# Side-chain swaps in a minibinder against a Thioalkalivibrio DUF4242 protein

This site asks a binder to satisfy polar and nonpolar chemistry at once. Its helices mix glutamates, glutamines and arginines with alanines and a tyrosine, while neighboring loops add an asparagine and several hydrophobic side chains. Covering the nonpolar surface risks taking water away from polar groups that then need new partners.

The target is a DUF4242 domain-containing protein from Thioalkalivibrio, possibly just one domain of it, and the binder is a 79-residue helical miniprotein. Nothing here is measured in a lab: structures and outcomes alike are computational predictions.

Target sequence: MTTYVIERNLGQVSDAQLQEAAAYSKQVRNERFPDVGWDRSYVVKTDSGLLTFCIYEAESPERVLEHARAANLPADRIHEVVMVVDPEAL

Starting binder: QSYRERLDSLLSGMGSVSPRMQAAIFMGFLRRYLKAAESDEDAREAVEEAKRALRELVEENPEEDEEAFRGALEFLRSQ

A model of the two together, with the target as the first chain:
Amino acid sequence: MTTYVIERNLGQVSDAQLQEAAAYSKQVRNERFPDVGWDRSYVVKTDSGLLTFCIYEAESPERVLEHARAANLPADRIHEVVMVVDPEAL
Amino acid sequence: QSYRERLDSLLSGMGSVSPRMQAAIFMGFLRRYLKAAESDEDAREAVEEAKRALRELVEENPEEDEEAFRGALEFLRSQ
């Protein structure tokens, strides 16, 4: 199991549209990808629309891509998390 | 908010949304409300409109990645 940060450029979608797409993503994960964990997603605004940073756990980046294709989500950048720096532990 | 109002809010600006994202949005709505449509006429009407919109989306984009539409295609065949 490895943690990934996935960048997704969603374009000009409304909050309601985002929530429905996220609900489908969750359903696809639950039904077909129970081995893929979804911790949370951070949604930020940009000039070109919504950009998400999704925190997933999976066996491989290929498994992340398989889920993204099935859920109709872009996966424009997939980054492996190699370390977490927790200020409280410092 | 009624089922119709929820659907209408999703349809607003939908033409600017990529076909893949439109499919995900419609599938989210359908998966959420399909059960209610068995016993609630307002839900049934909204669900049928969303199915029609999803069919049109798939028909209008025949060259899209079939894997990206696979869940939508499987759902539509079951209807």

The binder's second helix lies along the target helix that carries Q17, E20 and Y24. Its first helix and the following loop sit near target V13 and Q17, and its fourth helix approaches target R32 and N72. Every swap is in the binder, and each mutant is built on and compared with the template, the best design so far.

## L10V

The short version for L10V: better predicted binding. In the binder's first helix, leucine lies against target A16, Q17 and E20. Valine gives up that packing but keeps the backbone hydrogen bond to Q17. Binder R20 gains a backbone hydrogen bond to target N72, and binder R31 reaches target Y24, so the shorter side chain may let the binder settle differently. This mutant becomes the template.

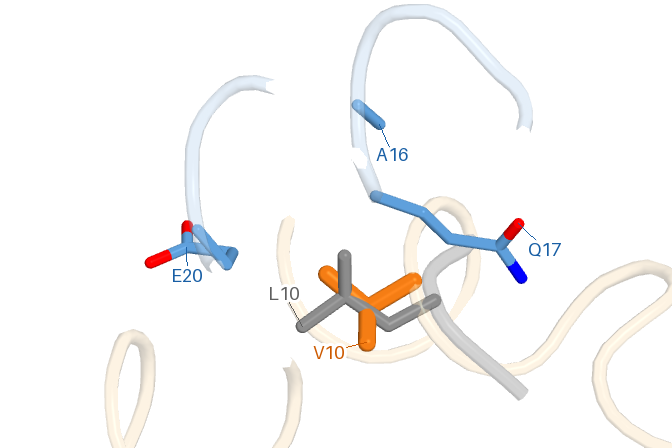
L10V beside target A16, Q17 and E20, with the old side chain in gray, the new one in orange and target residues in blue. Throughout, dashed lines are the polar contacts of just the one model drawn; a bond that most other predictions lack is treated as absent in the text.

## G28Q/R32Y

Incorporating G28Q/R32Y is predicted to reduce affinity sharply. Glutamine fills the space above the second helix's glycine, pressing on target E20, A23 and Y24. Tyrosine loses the arginine's salt bridge to E20 and only grazes the surface, and binder F29 loses its backbone hydrogen bond to that glutamate. Crowding, a poorly satisfied E20 or both could be responsible. The template stands.

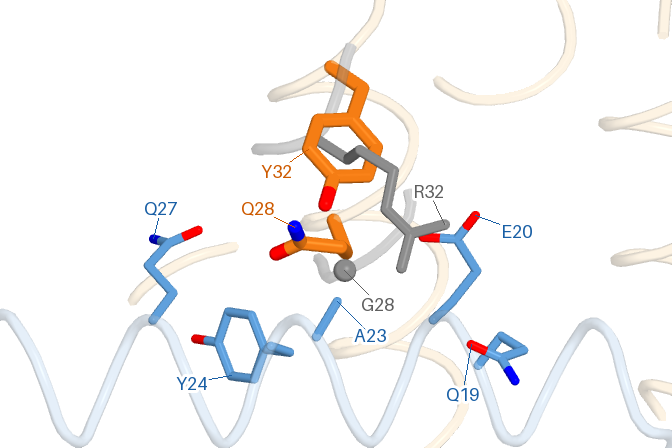
G28Q/R32Y with target Q19, E20, A23, Y24 and Q27.

## F29I/A68G

Predicted binding, given F29I/A68G, drops. Isoleucine keeps the phenylalanine's packing and backbone hydrogen bond to target E20, and glycine keeps the alanine's backbone bond to target N72. Binder R20 loses its backbone bond to N72, but binder R6 gains polar contacts with target Q19 and E20. The contacts offer no clear explanation, and neither swap is kept.

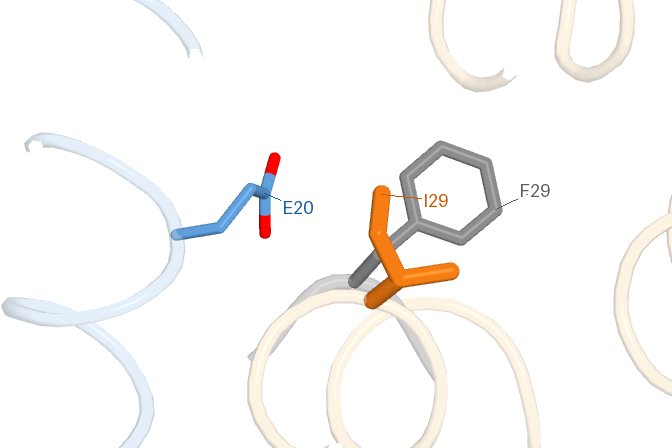
F29I next to target E20.

## A24I/R32Y

The short version for A24I/R32Y: binding is predicted to be far worse. In the template, binder A24 rests on target A21 and binder R32 pairs with target E20. The mutant yields no reliable complex. A branched side chain may not fit the alanine's space, but R32Y also appears in an earlier large loss, so blame cannot be assigned. The pair is discarded.

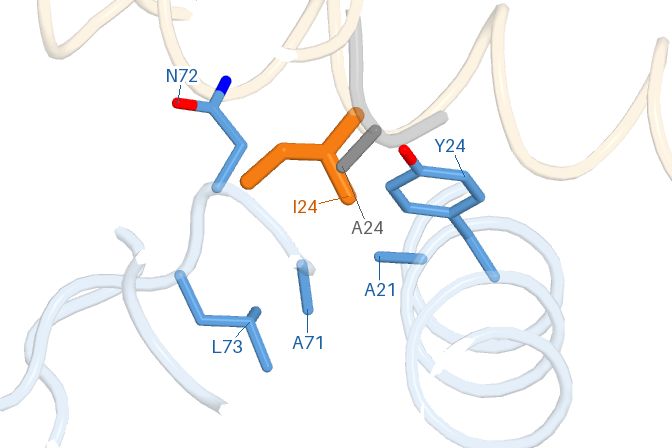
A24I among target A21, Y24, A71, N72 and L73.

## S12E/R20Q

Incorporating S12E/R20Q is expected to reduce affinity. Binder position 12, in the loop, keeps its backbone bond to target Q17. At position 20, arginine packs on target N72 and makes hydrogen bonds to it and to the L73 backbone, whereas the shorter glutamine just brushes N72. Lost reach is a plausible cause, though the added negative charge may also matter. The template is unchanged.

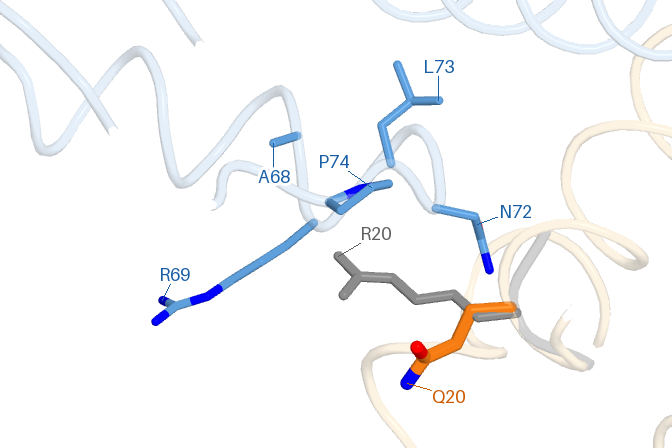
R20Q with target A68, R69, N72, L73 and P74.

## A24N

Modelled binding, given A24N, drops steeply. Asparagine keeps the alanine's contact with target A21, adds packing on N72 and hydrogen-bonds to the A71 backbone, while binder R20 loses its backbone bond to N72. This lone swap suggests that the spot is too tight for a larger polar group, even one that finds a partner. Alanine stays.

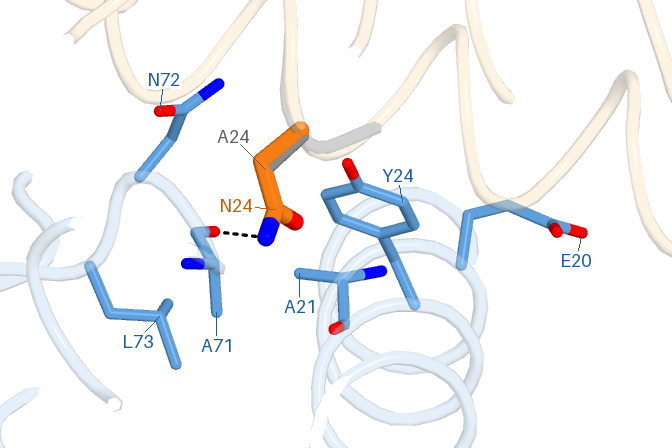
A24N among target E20, A21, Y24, A71, N72 and L73.

## M21Y/A24L

The short version for M21Y/A24L: binding is predicted to be much weaker. Binder M21 lies on target L10 and L73, a helical turn from where binder A24 meets target A21. With both enlarged, the model cannot place the binder confidently. Hydrophobic character suits these partners, so bulk is the likelier problem. Neither swap carries forward.

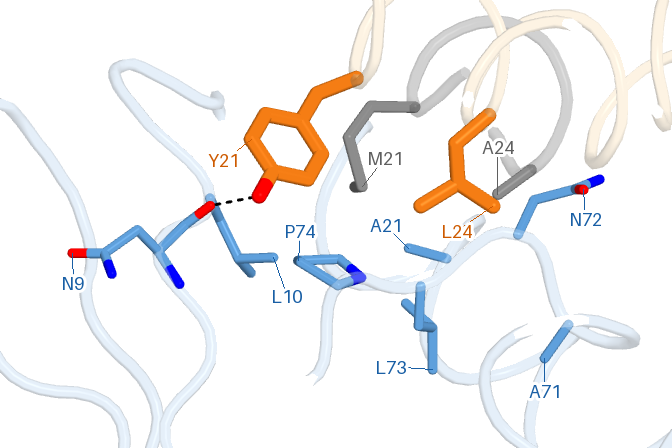
M21Y/A24L with target N9, L10, A21, A71, N72, L73 and P74.

## S9E/V17F

Incorporating S9E/V17F is predicted to boost affinity. In the first helix, glutamate packs on target A16, which serine hardly reaches. In the loop, valine touches only target V13, while phenylalanine spreads across Q12, V13 and Q17. Binder R6 also engages target A16, Q19 and E20, although binder M21 leaves target L10 and L73 and binder R20 loses its bond to L73. Broader coverage at this end may outweigh those losses, with neither swap isolated. This is the new template.

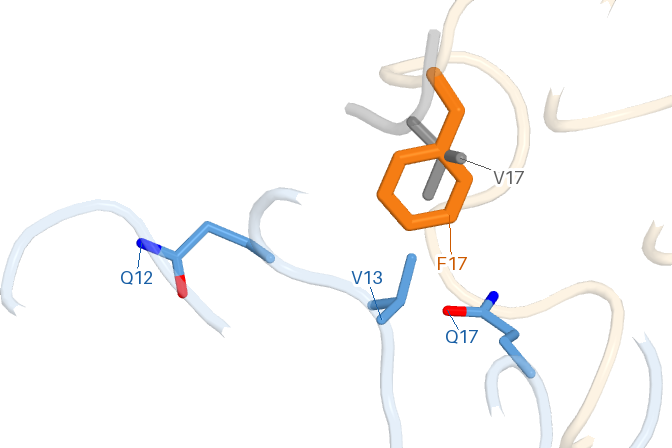
V17F against target Q12, V13 and Q17.

## M27Y

Computed binding, given M27Y, falls a long way. Methionine and tyrosine both pack on target Y24 from the second helix, but binder R20 loses its backbone bond to target N72. A rigid ring may fit Y24 less well than a flexible, nonpolar chain and shift the helix. Methionine is retained.

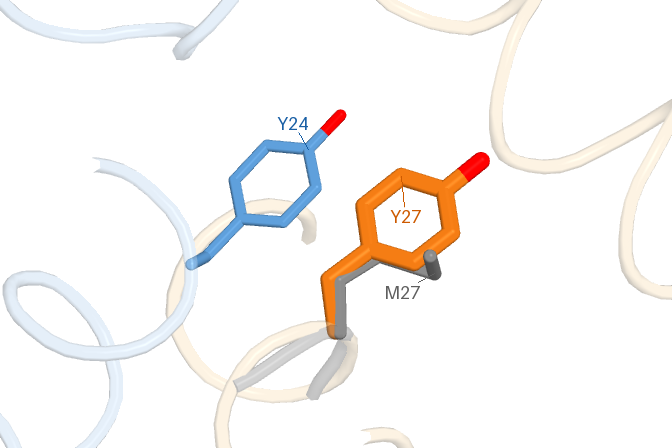
M27Y against target Y24.

## E9I/R32T

The short version for E9I/R32T: far worse predicted binding. The swaps replace binder E9, which rests on target A16, and binder R32, which packs on target E20 and A23 and forms a salt bridge with E20. No dependable pose emerges to show which change matters. The template stands.

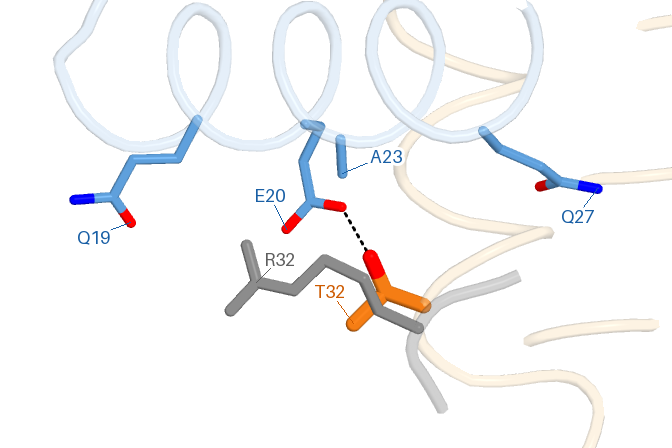
R32T with target Q19, E20, A23 and Q27.

## F29R/A68G

Incorporating F29R/A68G is expected to cut affinity severely. Binder F29 and A68 make backbone bonds to target E20 and N72, respectively, and the mutant has no convincing docked arrangement. Arginine might seem a natural partner for E20, but the ring it replaces may support the binder's own fold, and glycine tends to weaken helices. Both swaps are dropped.

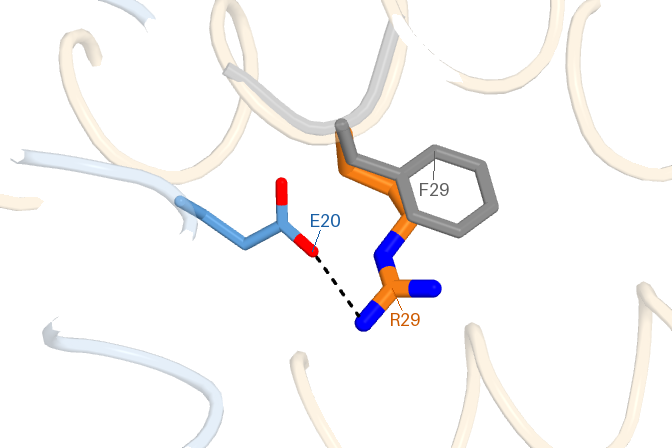
F29R next to target E20.

## L11W/R32M

Predicted binding, given L11W/R32M, drops heavily. Binder L11 only skims target Q17, so tryptophan adds bulk where there is little interface to extend. Methionine cannot reproduce binder R32's polar pairing with target E20. With no trustworthy complex, either explanation remains possible, and the template is kept.

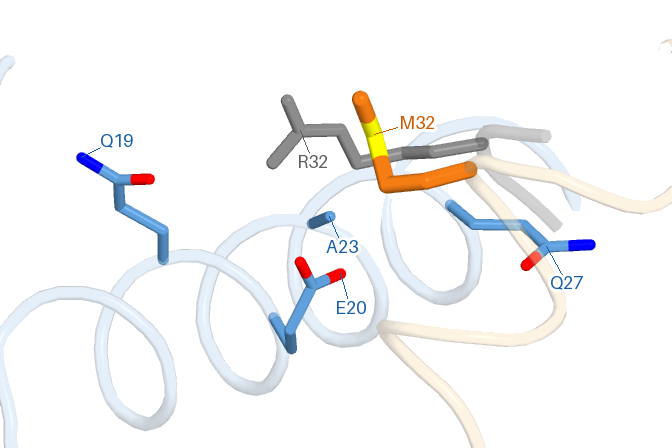
R32M with target Q19, E20, A23 and Q27.

## F17L/G71R

The short version for F17L/G71R: binding is expected to be worse. Leucine covers target Q12 and V13 but loses the phenylalanine's contact with Q17. In the fourth helix, a glycine that scarcely meets target Y24 becomes an arginine packed on target R32 and A70. Reduced loop coverage and repulsion between the arginines could both contribute. The mutant is set aside.

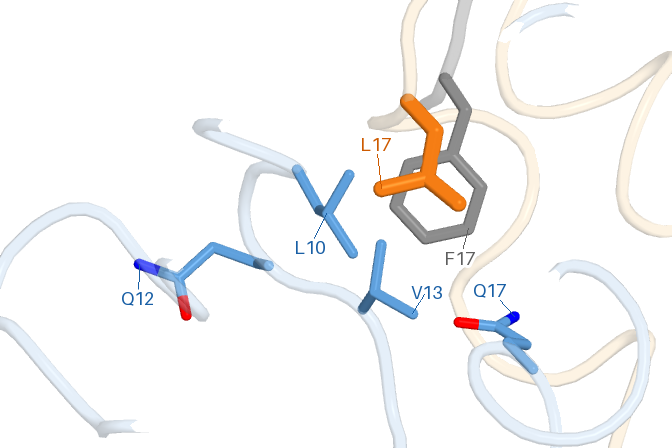
F17L with target L10, Q12, V13 and Q17.

## I25V/M27Q

Incorporating I25V/M27Q is predicted to reduce affinity greatly. Valine still meets target Q17 and glutamine still meets target Y24, so the contacts do not explain the loss. Both swaps make the second helix less hydrophobic, which may weaken packing without changing its partners. The template holds.

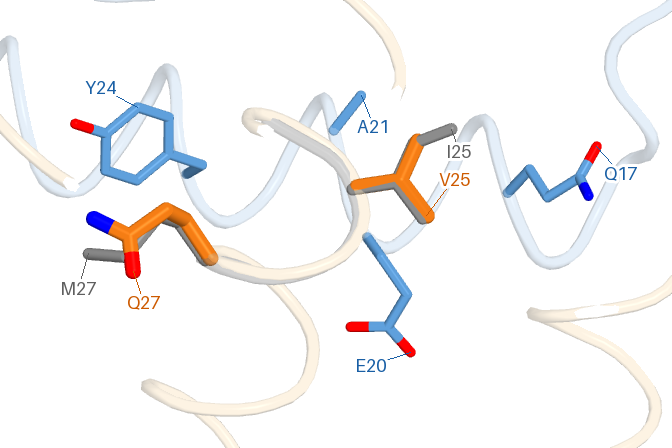
I25V/M27Q with target Q17, E20, A21 and Y24.

## R31Y/R32T

Modelled binding, given R31Y/R32T, rises. At binder position 31, tyrosine gives up the arginine's salt bridge to target E31 but packs on Y24 as well as Q27. Threonine replaces binder R32's packing and salt bridge with a hydrogen bond to target E20. Neither salt bridge appears essential when ring packing and a short polar contact take over. Since R32T fares badly alongside E9I, its value may depend on the accompanying swap. The pair enters the template.

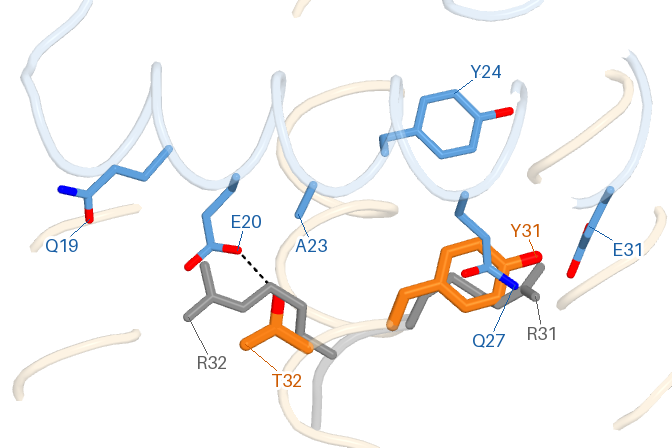
R31Y/R32T with target Q19, E20, A23, Y24, Q27 and E31.

## A24S/R70M

The short version for A24S/R70M: binding is predicted to be weaker. Serine hydrogen-bonds to the backbone of target A71, which alanine only grazes. Methionine removes a like-charge encounter with target R32, but also the packing there. Binder E67 loses its salt bridge to that arginine, and binder R20 its backbone bond to target N72. As with A24N, a new bond at position 24 may disturb its neighbors, though R70M clouds the comparison. Neither swap is adopted.

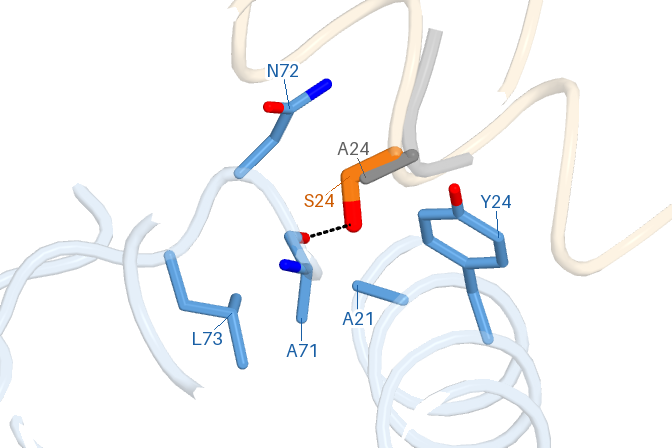
A24S among target A21, Y24, A71, N72 and L73.

## L11M/A24I

Incorporating L11M/A24I is expected to lower affinity sharply. Methionine stays as distant from target Q17 as leucine. Isoleucine turns the alanine's light contacts with target A21, Y24 and N72 into close packing. Given the other results at binder position 24, this probably reflects crowding, although L11M is not ruled out. The template is unchanged.

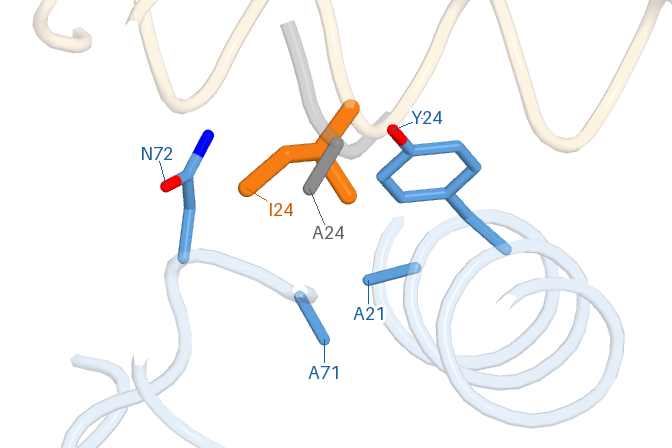
A24I among target A21, Y24, A71 and N72.

## I25H/F29W

Computed binding, given I25H/F29W, drops steeply. Binder I25 and F29 sit a turn apart, against target Q17 and E20. With a polar ring at one position and a larger ring at the other, no credible pose is found, perhaps because the helix no longer lies flush. Both are rejected.

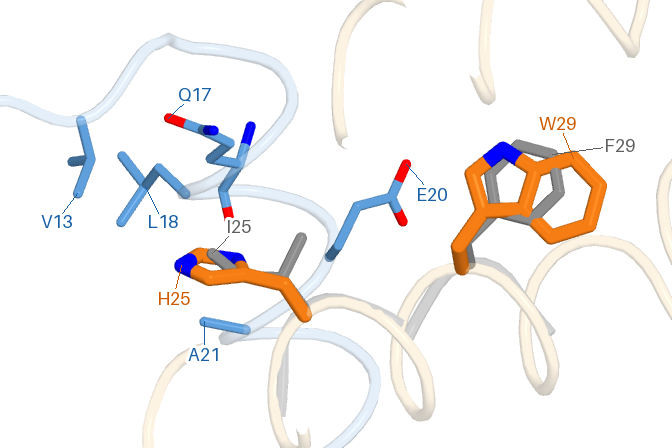
I25H/F29W with target V13, Q17, L18, E20 and A21.

## F17P/R20M

The short version for F17P/R20M: worse predicted binding. Proline keeps only target V13 of the phenylalanine's partners, and methionine packs on target N72 without the backbone bond seen with arginine. Binder M21 regains target L10 and L73, but binder T32 and E67 lose their polar links to target E20 and R32. Either swap could be loosening the fit, and the template stays.

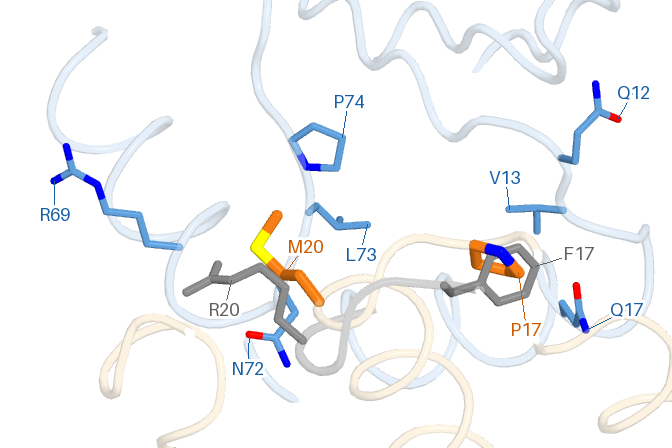
F17P/R20M with target Q12, V13, Q17, R69, N72, L73 and P74.

## The resulting design

The best design carries S9E/L10V/V17F/R31Y/R32T. It is predicted to bind far better than the starting binder, with a confidently modelled interface.

Final binder: QSYRERLDEVLSGMGSFSPRMQAAIFMGFLYTYLKAAESDEDAREAVEEAKRALRELVEENPEEDEEAFRGALEFLRSQ

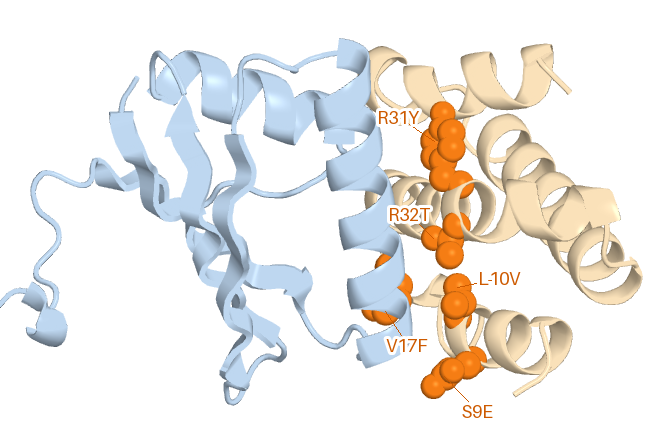
The final complex, with the target in pale blue, the binder in pale orange and side chains that differ from the start as orange spheres.

## What this target wants

The predictions favor a closely seated second helix with broad contacts at either end. At one end, binder F17 covers target Q12, V13 and Q17, with E9 and a compact V10 nearby. At the other, binder Y31 lies on target Y24 and Q27 beside a small, polar T32. The support for both aromatics comes from paired swaps.

Between them, the models prefer alanine at binder position 24, flexible methionine at 27 and, less certainly, glycine at 28 and the original hydrophobic I25 and F29. Polar contacts complete the interface: binder R6 and T32 meet target E20, the backbones of binder V10 and S12 meet target Q17, binder R20 engages target N72, and binder E67 pairs with target R32.

The predictions argue against anything larger or more polar at binder position 24, tyrosine at 27, replacing R20 and probably adding positive charge beside target R32. An extra contact in the middle of the interface often accompanies weaker predicted binding, so the fit of the whole helix appears to matter more than any one new bond.